# Sequence edits in a minibinder against a DUF4198 domain-containing protein

The target was a DUF4198 domain-containing protein from an unclassified Acidobacteriota bacterium, and the sequence used may represent one domain of it.

Target sequence: MKLKKLVAALILLGTLSTLAQAHHSFAMYDQTKTLTLTGKLTRFVLGANHAQLLFELLGPDGKPQLDANGKPIVWGVETGSAKQLASAGITVETFPFGTIFTVSLWQLRDGRNFGAMTLTGGRLIGCGTTFPEGGCNEKTGKVYLNGGDTQVNDARRLGR

Starting binder, 63 residues: MKTLTEEQLSDLRSEFFIEEIENTNDRDYLVKSFYKFVKKEVPGVGADDYEYIKEYFKKNTHQ

Predicted structure:
């Protein structure tokens, strides 16, 4: 067996695993359906590649949605980097714990309560800490554009 | 044995929260759970890495 071919195969396998994980990360989202969810922020996770916002799901009336055990349903959404969010005005200071916000996302294909923020509209709507009459939407909240589209980051990481 | 970088920890923490979506106020539980996740994913991570992993997690995860 030629050592150069074996080493090249091992390096390629590792590279394919990395590319497959990155590609699989986006492939694991159902990109055929965009969900628009309103939540109450519970955790702001700063990330160099992707930040994440964890939130309690709210209904149209602003009430927490509960699971079968009576616990608040928790969701997560990954976004652009913490830096991209900050450039759009989304920071731990502007989005403190308890911030009500609306986000569009593609959910995980396996049905877990996590998704990737979509470029469709590229928007996140912030509504402060009080649920507005009529819901949290573009008429009642502040629109934050380009809060970090995960599609663009995936393609660019693989290409550059 | 590899040295953990902040970039690696950022990616691992993203995967950790995808796997463990829950709202808990038990920060010590979360730090320990994240450490166990990192230890599982990265060969050679051990007790000597715990303080570094803990401080990274606390610095970059806001509640």
């Amino acid at each position: 067996m030629k050592l150069k071919k074996l080493v090249a195969a091992l390096i390629l396998l590792g590279t394919l695993s990395t590319l497959a994980q990155a590609h699989h990360s986006f492939a694991m989202y159902d990109q055929t359906k965009t969900l628009t969810l309103t939540g109450k922020l519970t955790r702001f996770v700063l990330g160099a590649n992707h930040a994440q916002l964890l939130f309690e799901l709210l209904g149209p009336d602003g009430k927490p949605q509960l699971d079968a055990n009576g616990k608040p349903i928790v969701w997560g959404v990954e976004t652009g980097s913490a830096k991209q969010l900050a450039s759009a005005g989304i920071t731990v200071e502007t989005f403190p714990f308890g911030t009500i916000f609306t986000v569009s996302l593609w959910q995980l294909r396996d049905g877990r309560n996590f998704g990737a923020m979509t470029l469709t509209g590229g928007r996140l709507i912030g509504c402060g800490t009080t649920f507005p009459e009529g819901g949290c939407n573009e008429k009642t909240g502040k629109v934050y554009l380009n809060g970090g589209d995960t599609q663009v980051n995936d393609a660019r990481r693989l290409g550059r | 044995m590899k040295t953990l970088t902040e970039e690696q920890l950022s990616d691992l923490r993203s995967e950790f929260f995808i796997e463990e979506i829950e709202n808990t106020n038990d920060r010590d539980y979360l730090v320990k759970s994240f450490y166990k996740f990192v230890k599982k994913e990265v060969p050679g991570v051990g007790a000597d890495d715990y303080e570094y992993i803990k401080e990274y997690f606390k610095k970059n995860t806001h509640q």

The target site consisted mainly of strands, including T42–V45, Q52, L54, V74–G76 and F114, and adjoining loops, including L46–H50, V92, F97, R112 and N113.

All structures and outcomes were computed rather than measured, with each mutant judged from its modelled complex. The best design at each step served as the parent sequence. The starting binder had no reliably modelled position on the target.

## N60→E/T61→W

With N60→E/T61→W included, the binder was predicted to underperform the parent sequence. The edits added a negative charge in binder helix 3 and a bulky ring in the following loop. Neither design docked convincingly, so contacts could not explain the decline. Both edits were discarded.

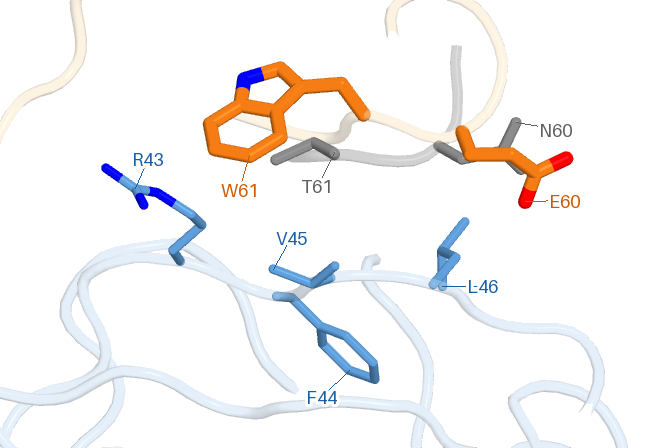
Binder edits N60→E/T61→W near target R43, F44, V45 and L46, with old side chains in gray, new ones in orange and target residues in blue. Here and below, any dashes link polar atoms that lie close in one sampled model; the discussion ignores those that don't recur across predictions.

## Q63→N

The Q63→N mutant showed essentially unchanged predicted binding. Shortening the binder's C-terminal amide side chain left its placement as uncertain as before, and the edit was not kept.

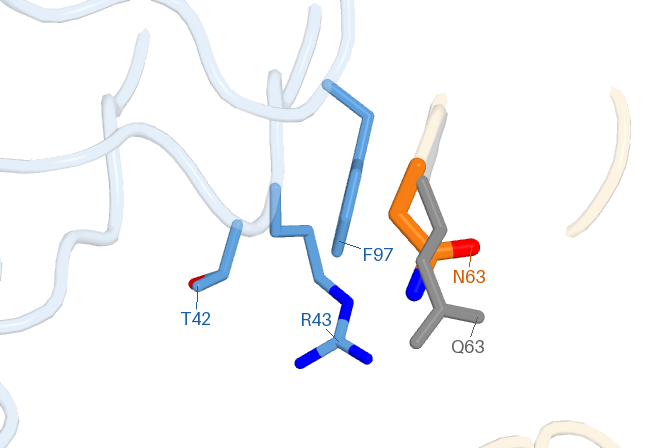
Binder Q63→N with target T42, R43 and F97.

## H62→Q

For this binder, H62→Q hindered predicted binding. A flexible amide replaced a ring in the C-terminal loop, but without a dependable pose the cause remained unclear. H62 was retained.

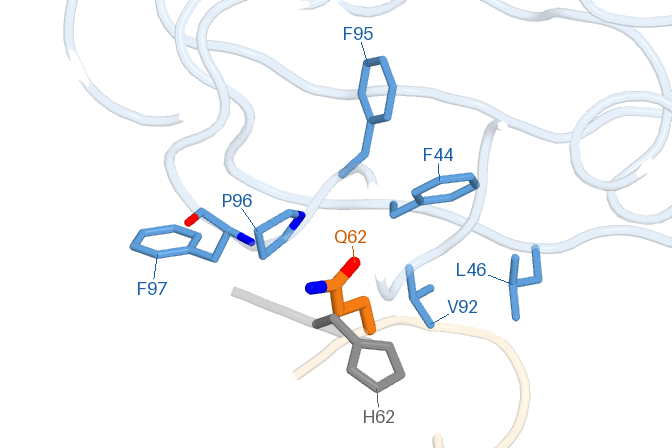
Binder H62→Q with target F44, L46, V92 and F97.

## R13→Q

With R13→Q in place, the binder was expected to outbind the parent sequence. A defined pose emerged, with Q13 in binder helix 1 packed against target V45. A shorter, neutral side chain may have suited this nonpolar residue better than arginine, particularly with the positive target R43 on the same strand. The mutant became the parent sequence.

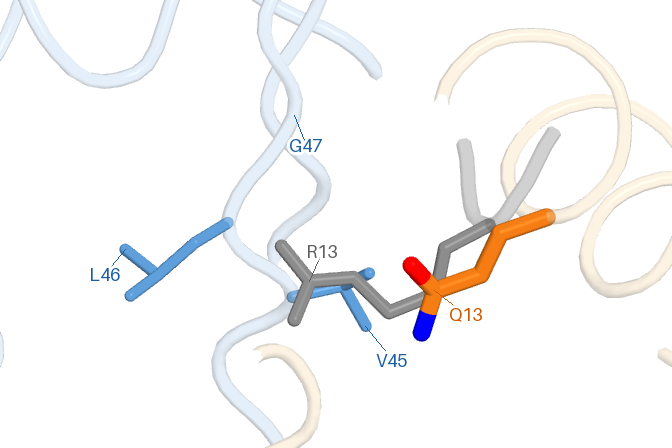
Binder R13→Q with target V45, L46 and G47.

## E19→P/E41→L

The E19→P/E41→L mutant showed sharply reduced predicted binding and no longer docked reliably. Binder E19, in helix 1, had formed a salt bridge with target R112, whereas E41, in helix 2, had no consistent target contact. Proline removed the charge and could have distorted the helix, making it the likelier cause, although it was not tested alone. Neither edit was kept.

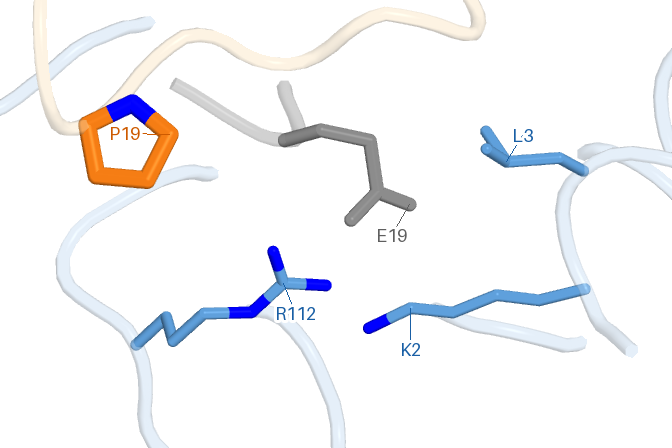
Binder E19→P near target R112, with the mutant laid onto the parent's pose.

## D11→Q/F17→E

D11→Q/F17→E severely hindered predicted binding, and the pose became uncertain. In binder helix 1, D11 had hydrogen-bonded to target N49, and F17 had rested against target R43, V45 and L54. Glutamate would be a poor substitute for an aromatic ring on that largely nonpolar surface, but disruption at D11 could also have contributed. Both edits were rejected.

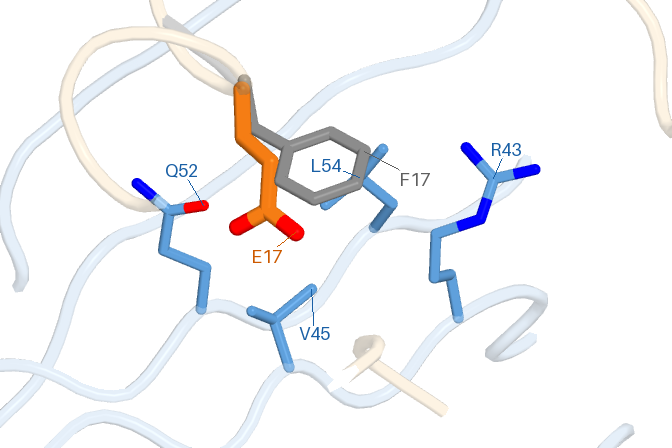
Binder F17→E near target R43, V45, Q52 and L54, with the mutant laid onto the parent's pose.

## I21→L

When it carried I21→L, the binder was predicted to outbind the parent sequence. In the loop after binder helix 1, I21 had packed only against target F114, while L21 also reached target L54, V74, W75 and N113. Leucine branches farther from the backbone than isoleucine, which probably let it settle into this hydrophobic patch. The edit was carried forward.

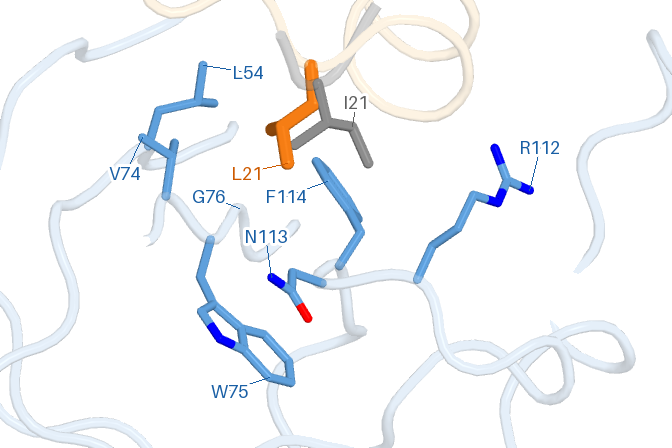
Binder I21→L with target L54, V74, W75, N113 and F114.

## E19→D/N23→F

The E19→D/N23→F mutant showed much weaker predicted binding. Binder D19 preserved the salt bridge to target R112, and F23 added target L54 to the V74 contact made by N23 in the loop. However, binder L21 lost its packing against target L54, V74 and W75. The new ring may have displaced the leucine, or the shorter aspartate may have shifted the binder. The parent sequence was retained.

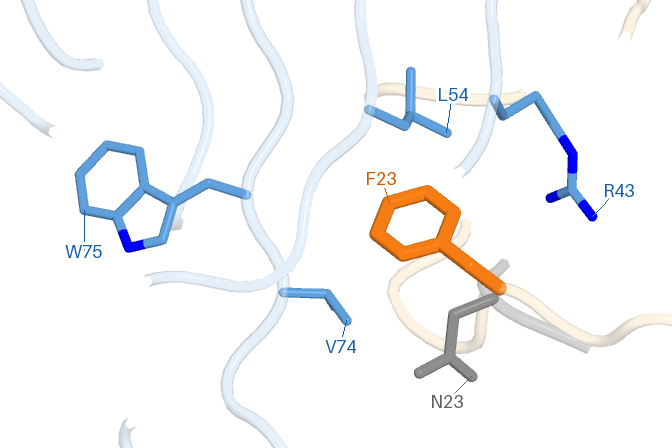
Binder N23→F with target R43, L54, V74 and W75.

## D11→L/Q13→W

For this binder, D11→L/Q13→W greatly hindered predicted binding and left no well-defined pose. Leucine could not reproduce the hydrogen bond from binder D11 to target N49, and tryptophan may have been too large for the place Q13 occupied against target V45. The effects could not be separated, and both edits were dropped.

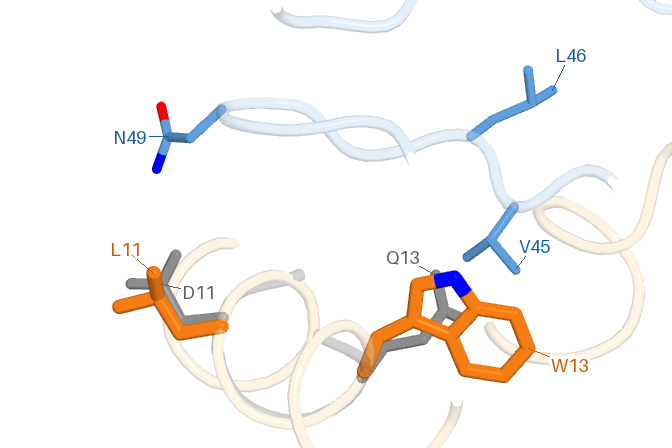
Binder D11→L/Q13→W near target V45, L46 and N49, with the mutant laid onto the parent's pose.

## S14→W

With S14→W included, the binder was expected to fall far short of the parent sequence. This helix 1 position kept its backbone hydrogen bond to target Q52 and gained packing against target H23, M28, Q52 and E78. The added contacts did not explain the loss, though the large ring may have crowded a partly polar region. S14 was retained.

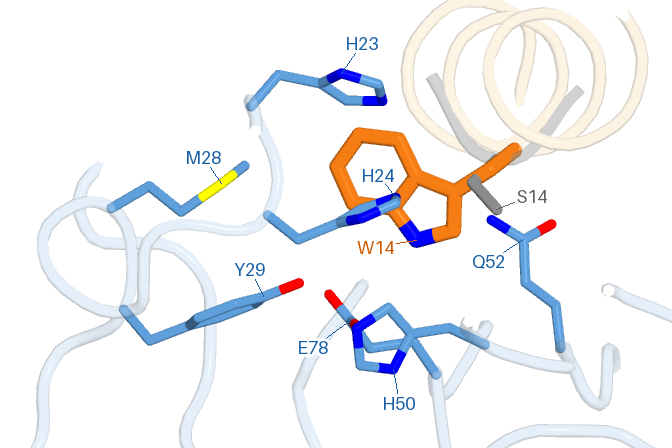
Binder S14→W with target H23, M28, Q52 and E78.

## E15→A

The E15→A mutant showed about the same predicted binding as the parent sequence. In binder helix 1, E15 had only grazed target H23, while A15 packed against it. Neither the charge nor this contact appeared to matter much, and the edit was not adopted.

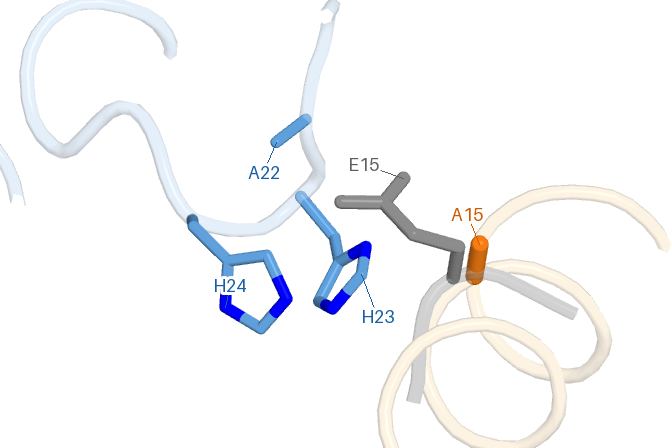
Binder E15→A with target A22, H23 and H24.

## H62→V

H62→V was binding-neutral in the prediction. Both binder residues formed a backbone-to-backbone hydrogen bond with target F44 and packed against target L46 and V92. A compact hydrophobic side chain apparently served as well as the ring. The parent sequence stayed unchanged.

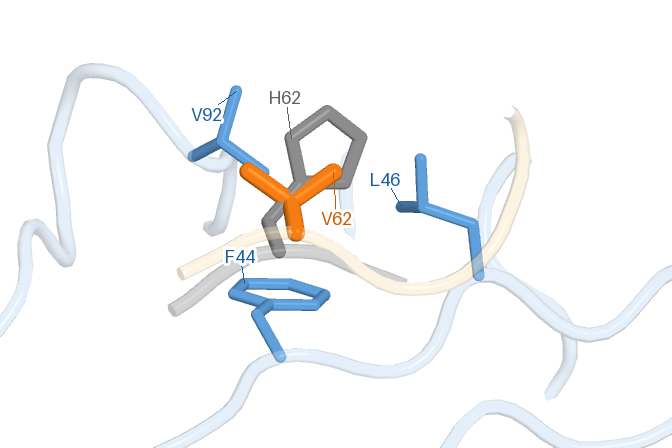
Binder H62→V with target F44, L46 and V92.

## H62→V/Q63→N

With H62→V/Q63→N present, the binder was predicted to outbind the parent sequence. Binder V62 kept the contacts of H62. Whereas Q63 had merely brushed target T42, R43 and F97, N63 hydrogen-bonded to the T42 backbone, bonded through its own backbone to R43, and packed against F97.

Because V62 alone had been neutral, the gain pointed to the shorter amide fitting better, possibly with help from the valine. Q63→N had made no clear difference in the starting binder, perhaps because that design lacked a settled pose. Both edits were carried forward.

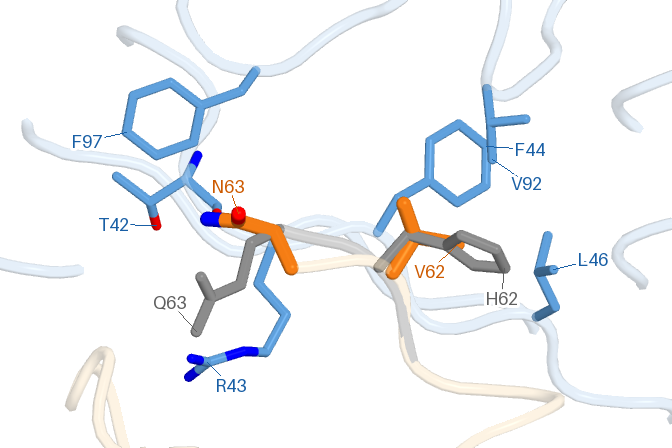
Binder H62→V/Q63→N with target T42, R43, F44, L46, V92 and F97.

## L21→Y

The L21→Y mutant showed little change in predicted binding. Binder Y21 covered the same patch as leucine and added a hydrogen bond to the backbone of target N113. Meanwhile, binder E22 lost its backbone hydrogen bond to target R43, and binder N23 lost contact with target V74. These changes may have offset each other, and L21 was kept.

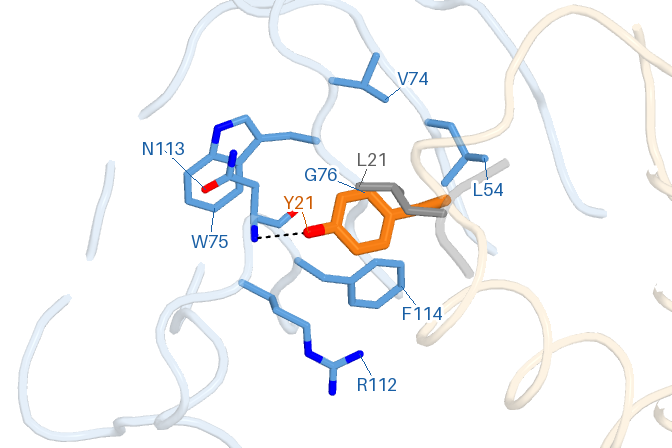
Binder L21→Y with target L54, V74, W75, N113 and F114.

## E22→F/T24→I

For this binder, E22→F/T24→I hindered predicted binding. Both loop positions kept their backbone hydrogen bonds to target R43, but binder L21 lost contact with target L54. The hydrophobic replacements gained no packing and removed a negative charge near the arginine, which may also have been costly. Neither was adopted.

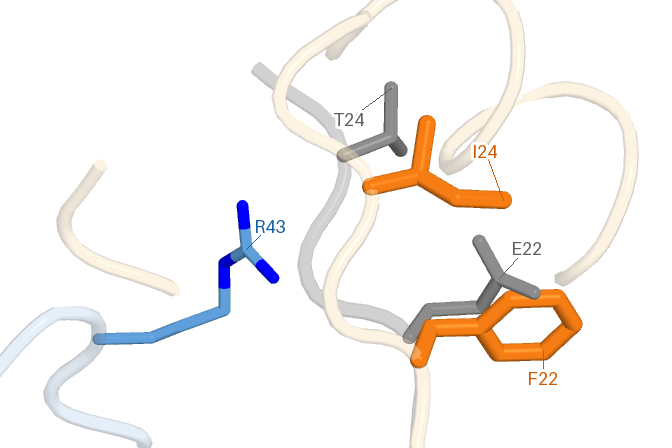
Binder E22→F/T24→I with target R43.

## E15→S

With E15→S included, the binder was expected to track the parent sequence closely. Neither side chain made lasting contact with the target, in keeping with the earlier tolerance of alanine at this helix 1 position. E15 remained.

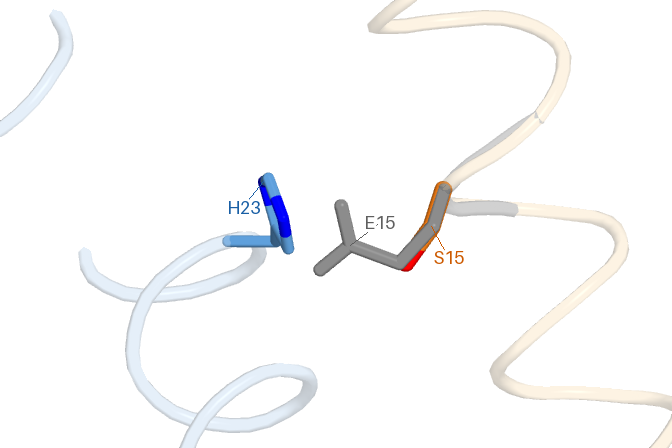
Binder E15→S near target H23, with the parent binder laid onto the mutant's pose.

## L30→R

The L30→R mutant showed greatly reduced predicted binding. In binder helix 2, L30 had only lightly touched target R43, whereas R30 packed against it and brought the positive charges close together. Repulsion was a plausible cause, although losing leucine could also have disturbed the binder's own packing. The edit was rejected.

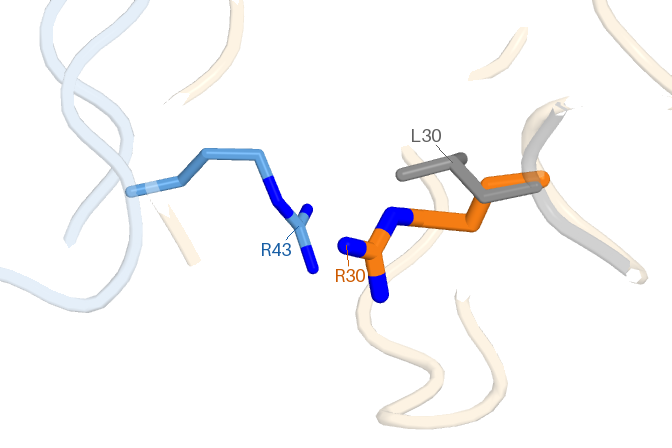
Binder L30→R with target R43.

## The resulting design

The best design carried R13→Q/I21→L/H62→V/Q63→N. Its interface was confidently modelled, and its predicted binding was far better than that of the starting binder.

Final sequence: MKTLTEEQLSDLQSEFFIEELENTNDRDYLVKSFYKFVKKEVPGVGADDYEYIKEYFKKNTVN

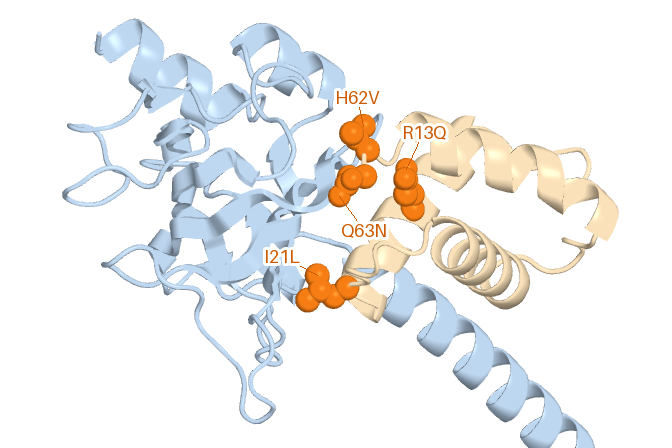
The final complex, with the target in pale blue, the binder in pale orange and side chains that differ from the start as orange spheres.

## What the predictions favored

Binder helix 1, the following loop and the C-terminus carried the modelled interface. In the helix, the predictions favored neutral Q13 against target V45 and small S14 beside target Q52. The best design also kept aromatic F17 on target R43, V45 and L54, D11 bonded to target N49, and acidic E19 paired with target R112, although these were only ever changed alongside other edits. Position 15 tolerated alanine and serine.

In the loop, position 21 favored a side chain that reached across the target patch around L54, V74, W75 and F114: leucine surpassed isoleucine, and tyrosine roughly matched leucine. The backbones of binder E22 and T24 bonded to target R43. At the C-terminus, binder N60 and V62 paired through their backbones with target L46 and F44. Valine or histidine suited position 62, and the short amide of N63, together with V62, was favored beside target T42, R43 and F97.

The predictions argued against positive charge close to target R43, tryptophan at binder position 14, and combinations that stripped the helix of its contacts or pulled L21 from its patch. Added bulk was no benefit in itself, since mutants that gained contacts could still fare much worse.